# Nanobody design against a 4-hydroxybenzoyl-CoA thioesterase

Target, 4-hydroxybenzoyl-CoA thioesterase from Sporocytophaga: MGIVWHGNYLKFFEDGRDAFGKEFDLDFVELYSSQGYLTPLVTANCDYKRPLRLQEKAIVETTFVPTEAAKIIFDYKIYRDTPQGRELLTTGKTIQVFLKDGELSITNPDCYQQWKEKWLYKKG

Starting nanobody (both chains numbered sequentially): QVQLQESGGGLVQAGGSLRLSCAASGSDFSSYYMGWYRQAPGKLRELVAAIYTSNNPIYADSVKGRFTISRDNAKNTVYLQMNSLKAEDTAVYYCNAFQLRFPGKSNYWGQGTQVTVSS

Computed backbone of the complex, before any changes:
Amino acid sequence: MGIVWHGNYLKFFEDGRDAFGKEFDLDFVELYSSQGYLTPLVTANCDYKRPLRLQEKAIVETTFVPTEAAKIIFDYKIYRDTPQGRELLTTGKTIQVFLKDGELSITNPDCYQQWKEKWLYKKG
Amino acid sequence: QVQLQESGGGLVQAGGSLRLSCAASGSDFSSYYMGWYRQAPGKLRELVAAIYTSNNPIYADSVKGRFTISRDNAKNTVYLQMNSLKAEDTAVYYCNAFQLRFPGKSNYWGQGTQVTVSS
Repeated sequence: MGIVWHGNYLKFFEDGRDAFGKEFDLDFVELYSSQGYLTPLVTANCDYKRPLRLQEKAIVETTFVPTEAAKIIFDYKIYRDTPQGRELLTTGKTIQVFLKDGELSITNPDCYQQWKEKWLYKKG
Repeated sequence: QVQLQESGGGLVQAGGSLRLSCAASGSDFSSYYMGWYRQAPGKLRELVAAIYTSNNPIYADSVKGRFTISRDNAKNTVYLQMNSLKAEDTAVYYCNAFQLRFPGKSNYWGQGTQVTVSS
């Protein structure tokens, strides 16, 4: 009683993606409004190692997984901070695809390819 | 979270070869985009080569065909094989480990190893 339901962890992943997007200029709302792409999830998995209790603060570490495919792949680690250190609670993965005009895009949208080139390939 | 130590630098004649190694400590080595950068005196640090999987290494145009990056995830090590060395390859070479991640640090750098190519 007083533990977070497993269904809420998908919302934590979403919060992680939103924070990641703000930090690295990957704005999913902008993809839709300026380029006409939706990015629905097609895969979400979650491995619950330890429960998160209500009222506990969680840290959602969101990592972009590089791929050549027209997909957005994130790995997640959810931690709580304790006086003894950071404790891993949950790991997860999500995969999004690109839809435009109701059709699956099998090629990377130009703005996404430009984003990857800026942040992954031209670093330094 | 990740510590990097380069080795294999030194003095070599033009046309010669060197192999740089970078040993990584820490967890999740296979999840990092590994790279080699170099910095010559008075110049900005520039990308030389990067690798996430062995199928898709990336090279600067100036080194294509001469340098080969590889990684061994079992040994937590990334390598740079440098062949047909030229004077303009003279620089300090830095190992880089990179994850695009938030929150947290995205880049880790080694201390560098000097490569000097004499004519």

All structures and outcomes here are model-based predictions, and none has been tested experimentally.

Candidate 1. Changing serine 31 to threonine in CDR1 leaves predicted affinity about the same. The serine has no stable contact, and the threonine only grazes the target's Asp75, so its extra methyl group seems to add little. The starting design stays.

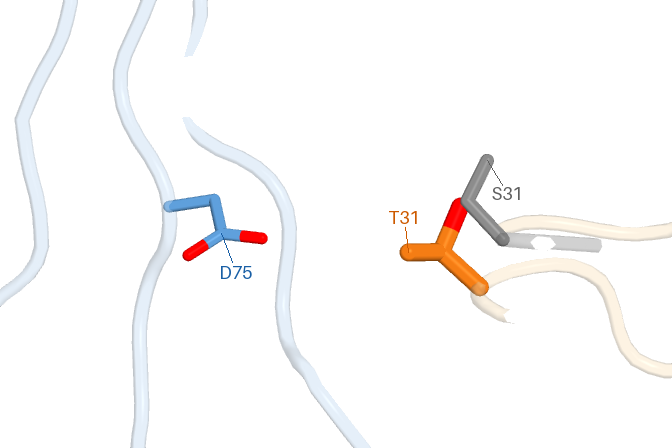
Serine 31 to threonine near the target's Asp75, with the old side chain gray, the new one orange and target residues blue. Each close-up shows one of several predicted models, with close polar atoms joined by dashes; the text counts only contacts that most of the models share.

Candidate 2. Together, tyrosine 33 to phenylalanine in CDR1 and phenylalanine 102 to valine in CDR3 improve predicted engagement of the target. Without its hydroxyl, ring 33 moves from the target's Tyr121 to the nonpolar Phe64, Pro66, Trp119 and Leu120, and its backbone hydrogen-bonds to Lys123. The valine keeps the old contacts with the target's Ala19, Phe20 and Glu23, and the backbone hydrogen bond with Thr62. Neither edit can be credited alone, and both are carried forward.

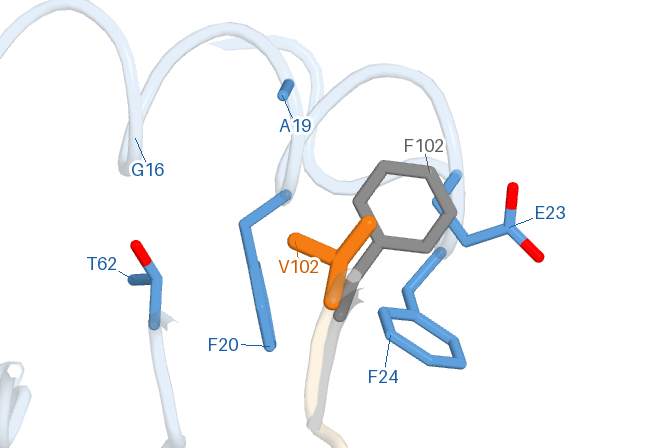
Phenylalanine 102 to valine beside the target's Ala19, Phe20, Glu23 and Thr62.

Candidate 3. Phenylalanine 33 to glutamate strongly disfavors predicted binding compared with the best design so far. No reliable pose emerges, so the new contacts are unknown. A carboxylate is probably costly to bury against the target's Pro66, Trp119 and Leu120. Phenylalanine stays.

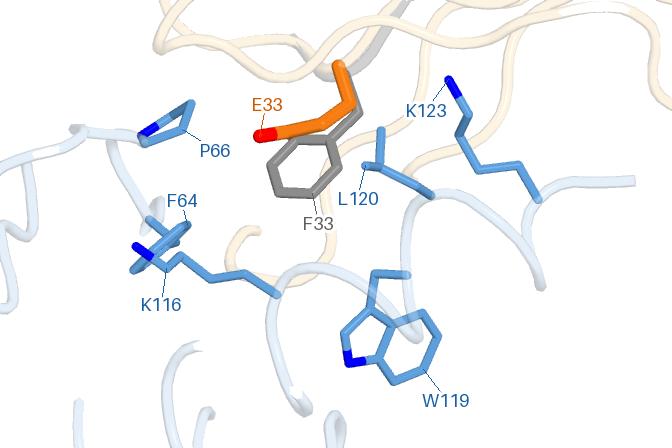
Phenylalanine 33 to glutamate, laid onto the earlier pose, near the target's Phe64, Pro66, Trp119 and Leu120.

Candidate 4. Proline 103 to glycine in CDR3 weakens predicted affinity. The proline rests on the target's Ile59 and Glu61, whereas the glycine offers a backbone hydrogen bond to Arg86. The binder's Asp28 also loses its salt bridge with the target's Lys77. Lost packing and a floppier loop may both contribute, and proline is retained.

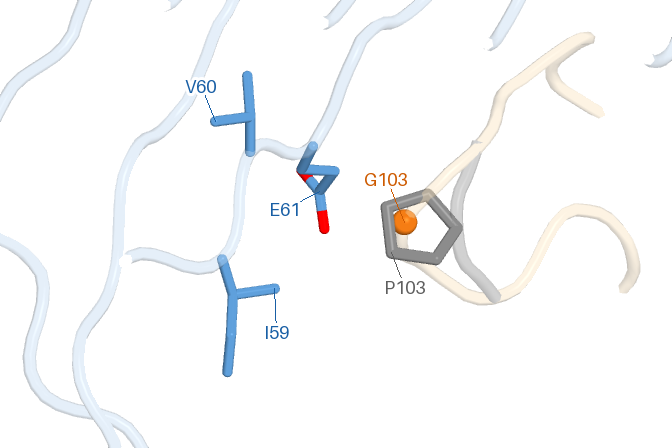
Proline 103 to glycine beside the target's Ile59, Val60 and Glu61.

Candidate 5. The predicted outcome of valine 102 to asparagine is essentially no change. The asparagine preserves the contacts with the target's Ala19, Phe20, Glu23 and Thr62 and adds a hydrogen bond to Glu23. That bond may only repay the cost of taking an amide out of water. Valine stays.

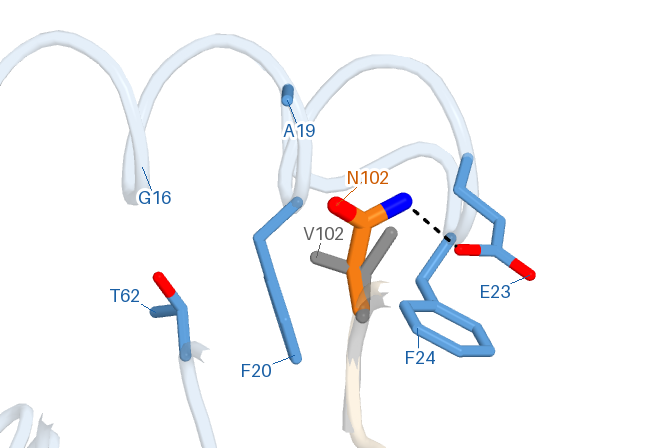
Valine 102 to asparagine beside the target's Ala19, Phe20, Glu23 and Thr62.

Candidate 6. Serine 54 to aspartate in CDR2 favors predicted binding. The serine has no lasting contact, but the aspartate lies against the target's Thr67 and Glu68, hydrogen-bonding to Thr67 and the Glu68 backbone. The binder's Tyr52 gains contact with both, and its Thr53 forms a backbone hydrogen bond with the target's Pro66. The carboxylate appears to fasten the two loops together, outweighing a lost salt bridge between the binder's Arg101 and the target's Glu61. This becomes the best design so far.

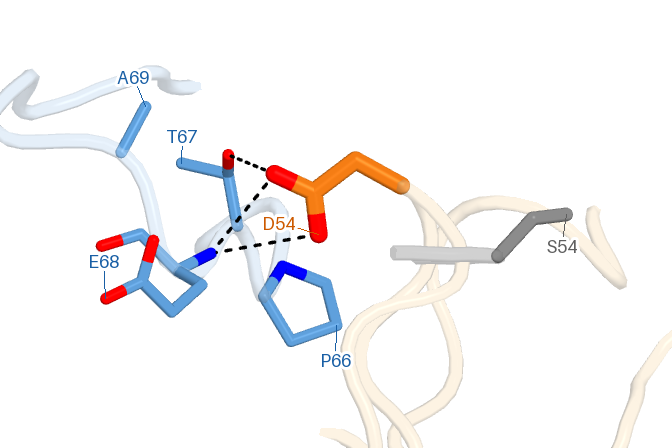
Serine 54 to aspartate, with the old binder laid onto the new pose, beside the target's Pro66, Thr67, Glu68 and Ala69.

Candidate 7. Tyrosine 52 to leucine in CDR2 greatly weakens predicted affinity. The tyrosine spans the target's Pro66, Thr67, Glu68 and Leu120 and hydrogen-bonds to Tyr121, while the leucine touches only Tyr121. The binder's Thr53 and Asp54 lose their hydrogen bonds to the target's Pro66 and Thr67, suggesting that the ring supports its neighbors. The edit is dropped.

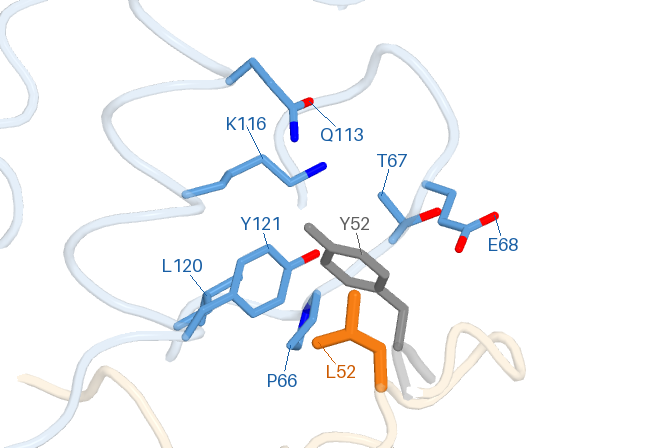
Tyrosine 52 to leucine among the target's Pro66, Thr67, Glu68, Leu120 and Tyr121.

Candidate 8. For tyrosine 52 to isoleucine, the predicted outcome is a large loss of engagement. Isoleucine also reaches only the target's Tyr121, and the binder's Thr53 again loses its backbone bond. A branched aliphatic group apparently cannot cover the same surface as the flat ring. Tyrosine stays.

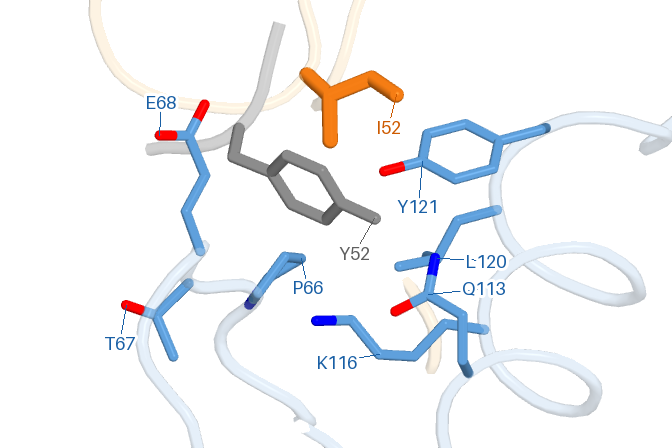
Tyrosine 52 to isoleucine among the target's Pro66, Thr67, Glu68, Leu120 and Tyr121.

Candidate 9. Combining serine 31 to tryptophan with aspartate 54 to histidine strongly disfavors predicted binding. Where the serine brushes the target's Thr63, Phe64 and Pro66, the tryptophan rests on Val65. The histidine has no stable contact, giving up the aspartate's hydrogen bonds to the target's Thr67 and Glu68. That loss is a plausible cause, though the bulky tryptophan may share responsibility. Neither edit is kept.

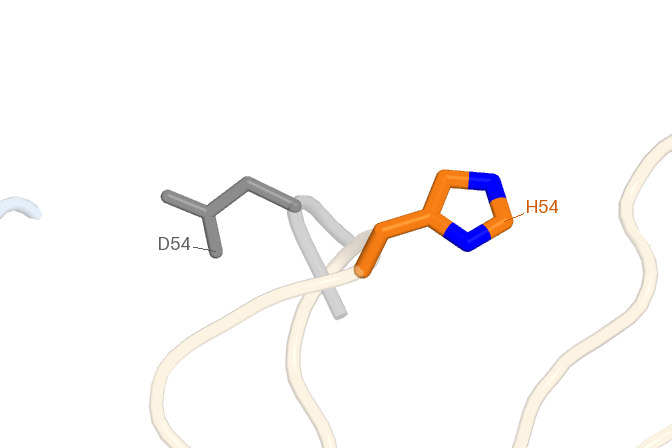
Aspartate 54 to histidine, with the old binder laid onto the new pose and no target residue close enough to draw.

Candidate 10. Serine 31 to arginine, paired with asparagine 107 to aspartate in CDR3, leaves predicted affinity roughly as is. The arginine reaches the target's Val65 and forms a salt bridge with Asp75, but sits near the positive Lys93. The aspartate keeps the asparagine's contact with the target's Lys123 and adds a salt bridge to it. Repulsion and the cost of shedding water may offset these gains. Neither edit is carried forward.

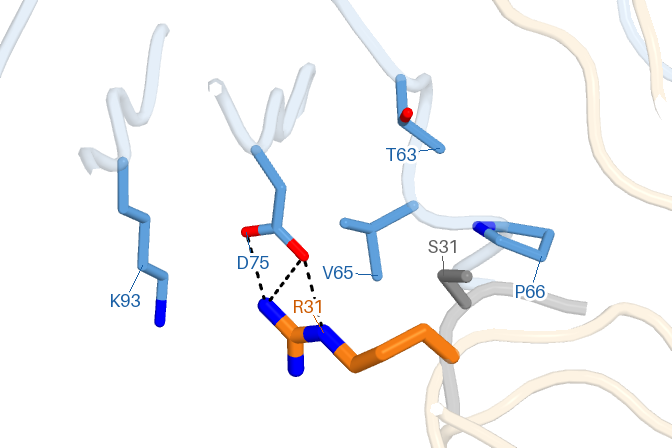
Serine 31 to arginine near the target's Val65, Asp75 and Lys93.

Candidate 11. Tyrosine 52 to lysine brings a large predicted loss of engagement. The lysine forms a salt bridge with the target's Glu68 and hydrogen-bonds to Tyr121, but abandons Pro66, Thr67 and Leu120. As with leucine, hydrogen bonds from the binder's Thr53 and Asp54 disappear. A charge pair seems a poor substitute for the ring's broad packing, and tyrosine stays.

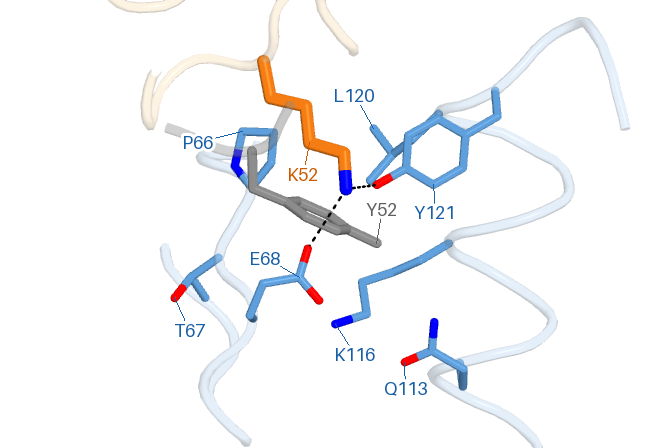
Tyrosine 52 to lysine among the target's Pro66, Thr67, Glu68, Leu120 and Tyr121.

Candidate 12. Asparagine 107 to glutamine strongly disfavors predicted binding. The asparagine lies against the target's Lys123, whereas the glutamine only skims Lys123 and Gly124, and the binder's Asn96 loses its hydrogen bond to that lysine. Since aspartate is tolerated in candidate 10, length may matter here, though these modest changes do not fully explain so large a loss. The edit is dropped.

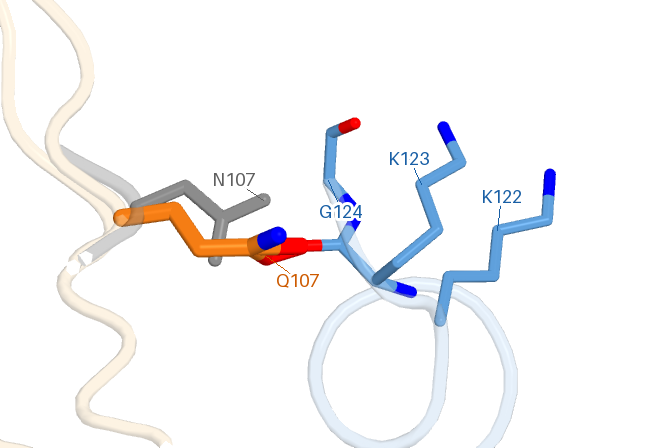
Asparagine 107 to glutamine beside the target's Lys122, Lys123 and Gly124.

Candidate 13. Phenylalanine 33 to histidine greatly weakens predicted affinity. In the best design so far, the phenylalanine touches the target's Pro66, Leu120 and Tyr121. Histidine keeps only Pro66, and the binder's Tyr52 loses contact with the target's Thr67, Glu68 and Leu120. The smaller, more polar ring probably fills this hydrophobic patch poorly. Phenylalanine stays.

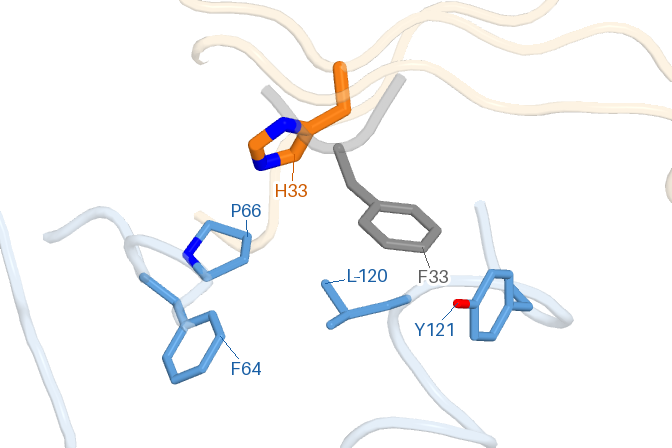
Phenylalanine 33 to histidine near the target's Phe64, Pro66, Leu120 and Tyr121.

Candidate 14. The predicted outcome of phenylalanine 98 to threonine in CDR3 is improved engagement. Contacts with the target's Leu120 and Lys123 give way to one with Lys122. The salt bridge from the binder's Arg101 to the target's Glu61 returns, but it also does so in several weaker candidates. The contacts give no clear explanation, though a smaller side chain may let the target's C-terminal tail settle better. The edit is carried forward.

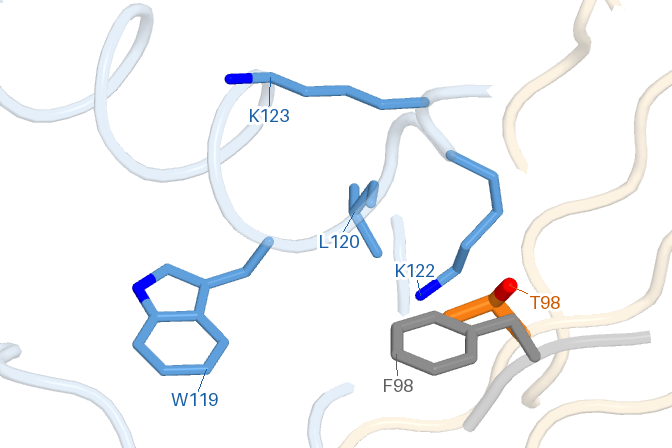
Phenylalanine 98 to threonine near the target's Trp119, Leu120, Lys122 and Lys123.

Candidate 15. Leucine 100 to serine with valine 102 to phenylalanine, both in CDR3, strongly disfavors predicted binding. No reliable pose is found. The leucine sits among the target's Phe20, Phe24, Phe64, Trp115, Trp119 and Leu120, a hydrophobic pocket that serine could hardly fill. The starting design accommodates phenylalanine at 102, so the serine is the likelier cause, although it is not tried alone. Both edits are dropped.

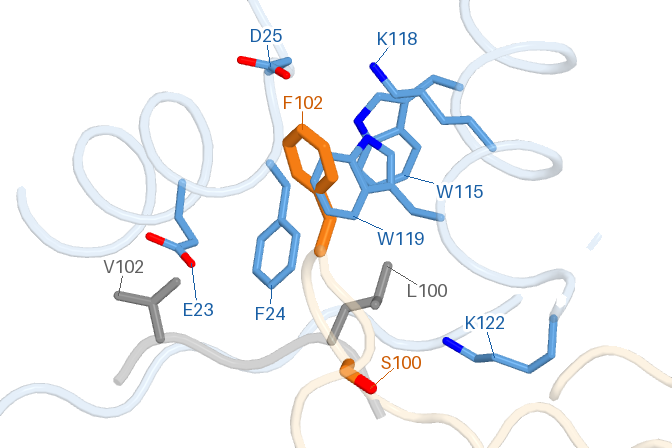
Leucine 100 to serine and valine 102 to phenylalanine, laid onto the earlier pose, near the target's Glu23, Phe24, Trp115 and Trp119.

Candidate 16. Phenylalanine 33 to valine, together with lysine 105 to tyrosine in CDR3, greatly weakens predicted affinity. The valine keeps the target's Pro66 but loses Leu120 and Tyr121, while the tyrosine touches Phe24 as the lysine does. The binder's Thr53 and Asp54 lose their hydrogen bonds to the target's Pro66 and Thr67. An underfilled position 33 would fit the histidine result, but the effects cannot be separated. Neither edit is kept.

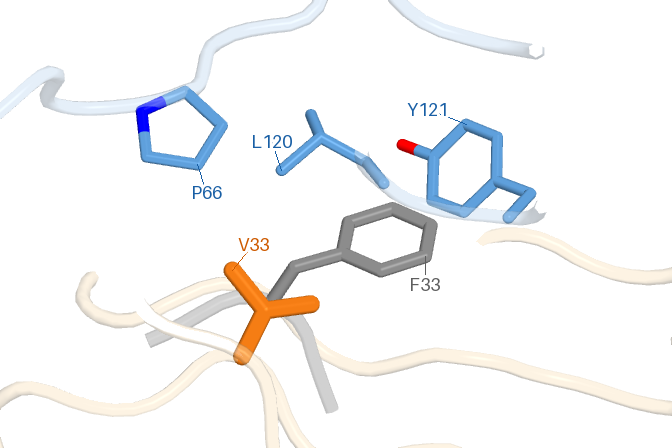
Phenylalanine 33 to valine near the target's Pro66, Leu120 and Tyr121.

Candidate 17. For threonine 98 to serine, the predicted outcome is a loss of engagement. Packing against the target's Lys122 is replaced by a hydrogen bond to it. With phenylalanine also predicted to be weaker, this position seems to suit a compact side chain that still offers some nonpolar surface. Threonine stays.

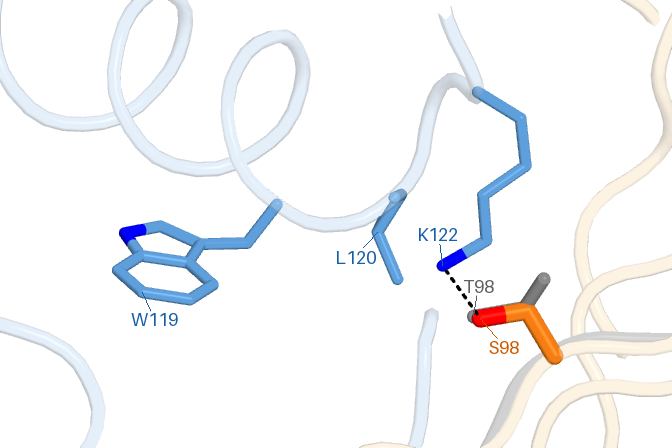
Threonine 98 to serine near the target's Trp119, Leu120 and Lys122.

The best design overall is candidate 14, predicted to bind far better than the start, with a confidently modelled interface. It carries tyrosine 33 to phenylalanine, serine 54 to aspartate, phenylalanine 98 to threonine and phenylalanine 102 to valine.

Final sequence: QVQLQESGGGLVQAGGSLRLSCAASGSDFSSYFMGWYRQAPGKLRELVAAIYTDNNPIYADSVKGRFTISRDNAKNTVYLQMNSLKAEDTAVYYCNATQLRVPGKSNYWGQGTQVTVSS

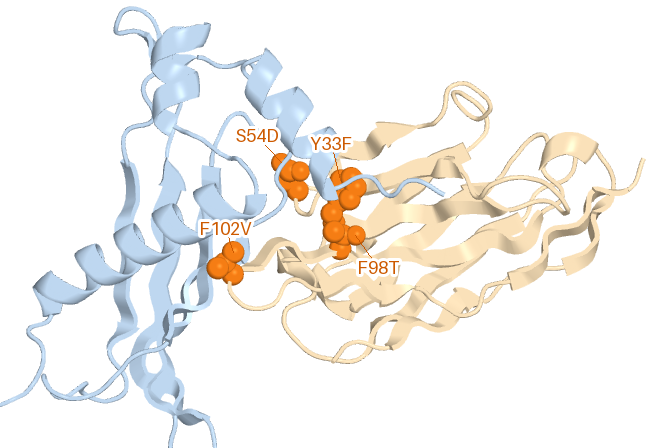
The final complex, with the target pale blue, the binder pale orange and the side chains that differ from the start as orange spheres.

The predictions favor a binder with hydrophobic anchors and well-placed hydrogen bonds. Its Leu100 fills the target's aromatic pocket, while the backbones of residues 100 and 102 pair with the target's Phe64 and Thr62. Binder position 33 suits a large nonpolar ring against the target's Pro66, Leu120 and Tyr121, and position 52 suits tyrosine, alongside an aspartate at 54 that hydrogen-bonds to the target's Thr67 and Glu68. Threonine is favored at binder position 98, proline at 103 and a short side chain at 107, while 31 and 102 allow some variety. The predictions argue against polar or small residues at 33, aliphatic or lysine replacements at 52, shrinking the leucine at 100, and giving up packing for an extra hydrogen bond or salt bridge.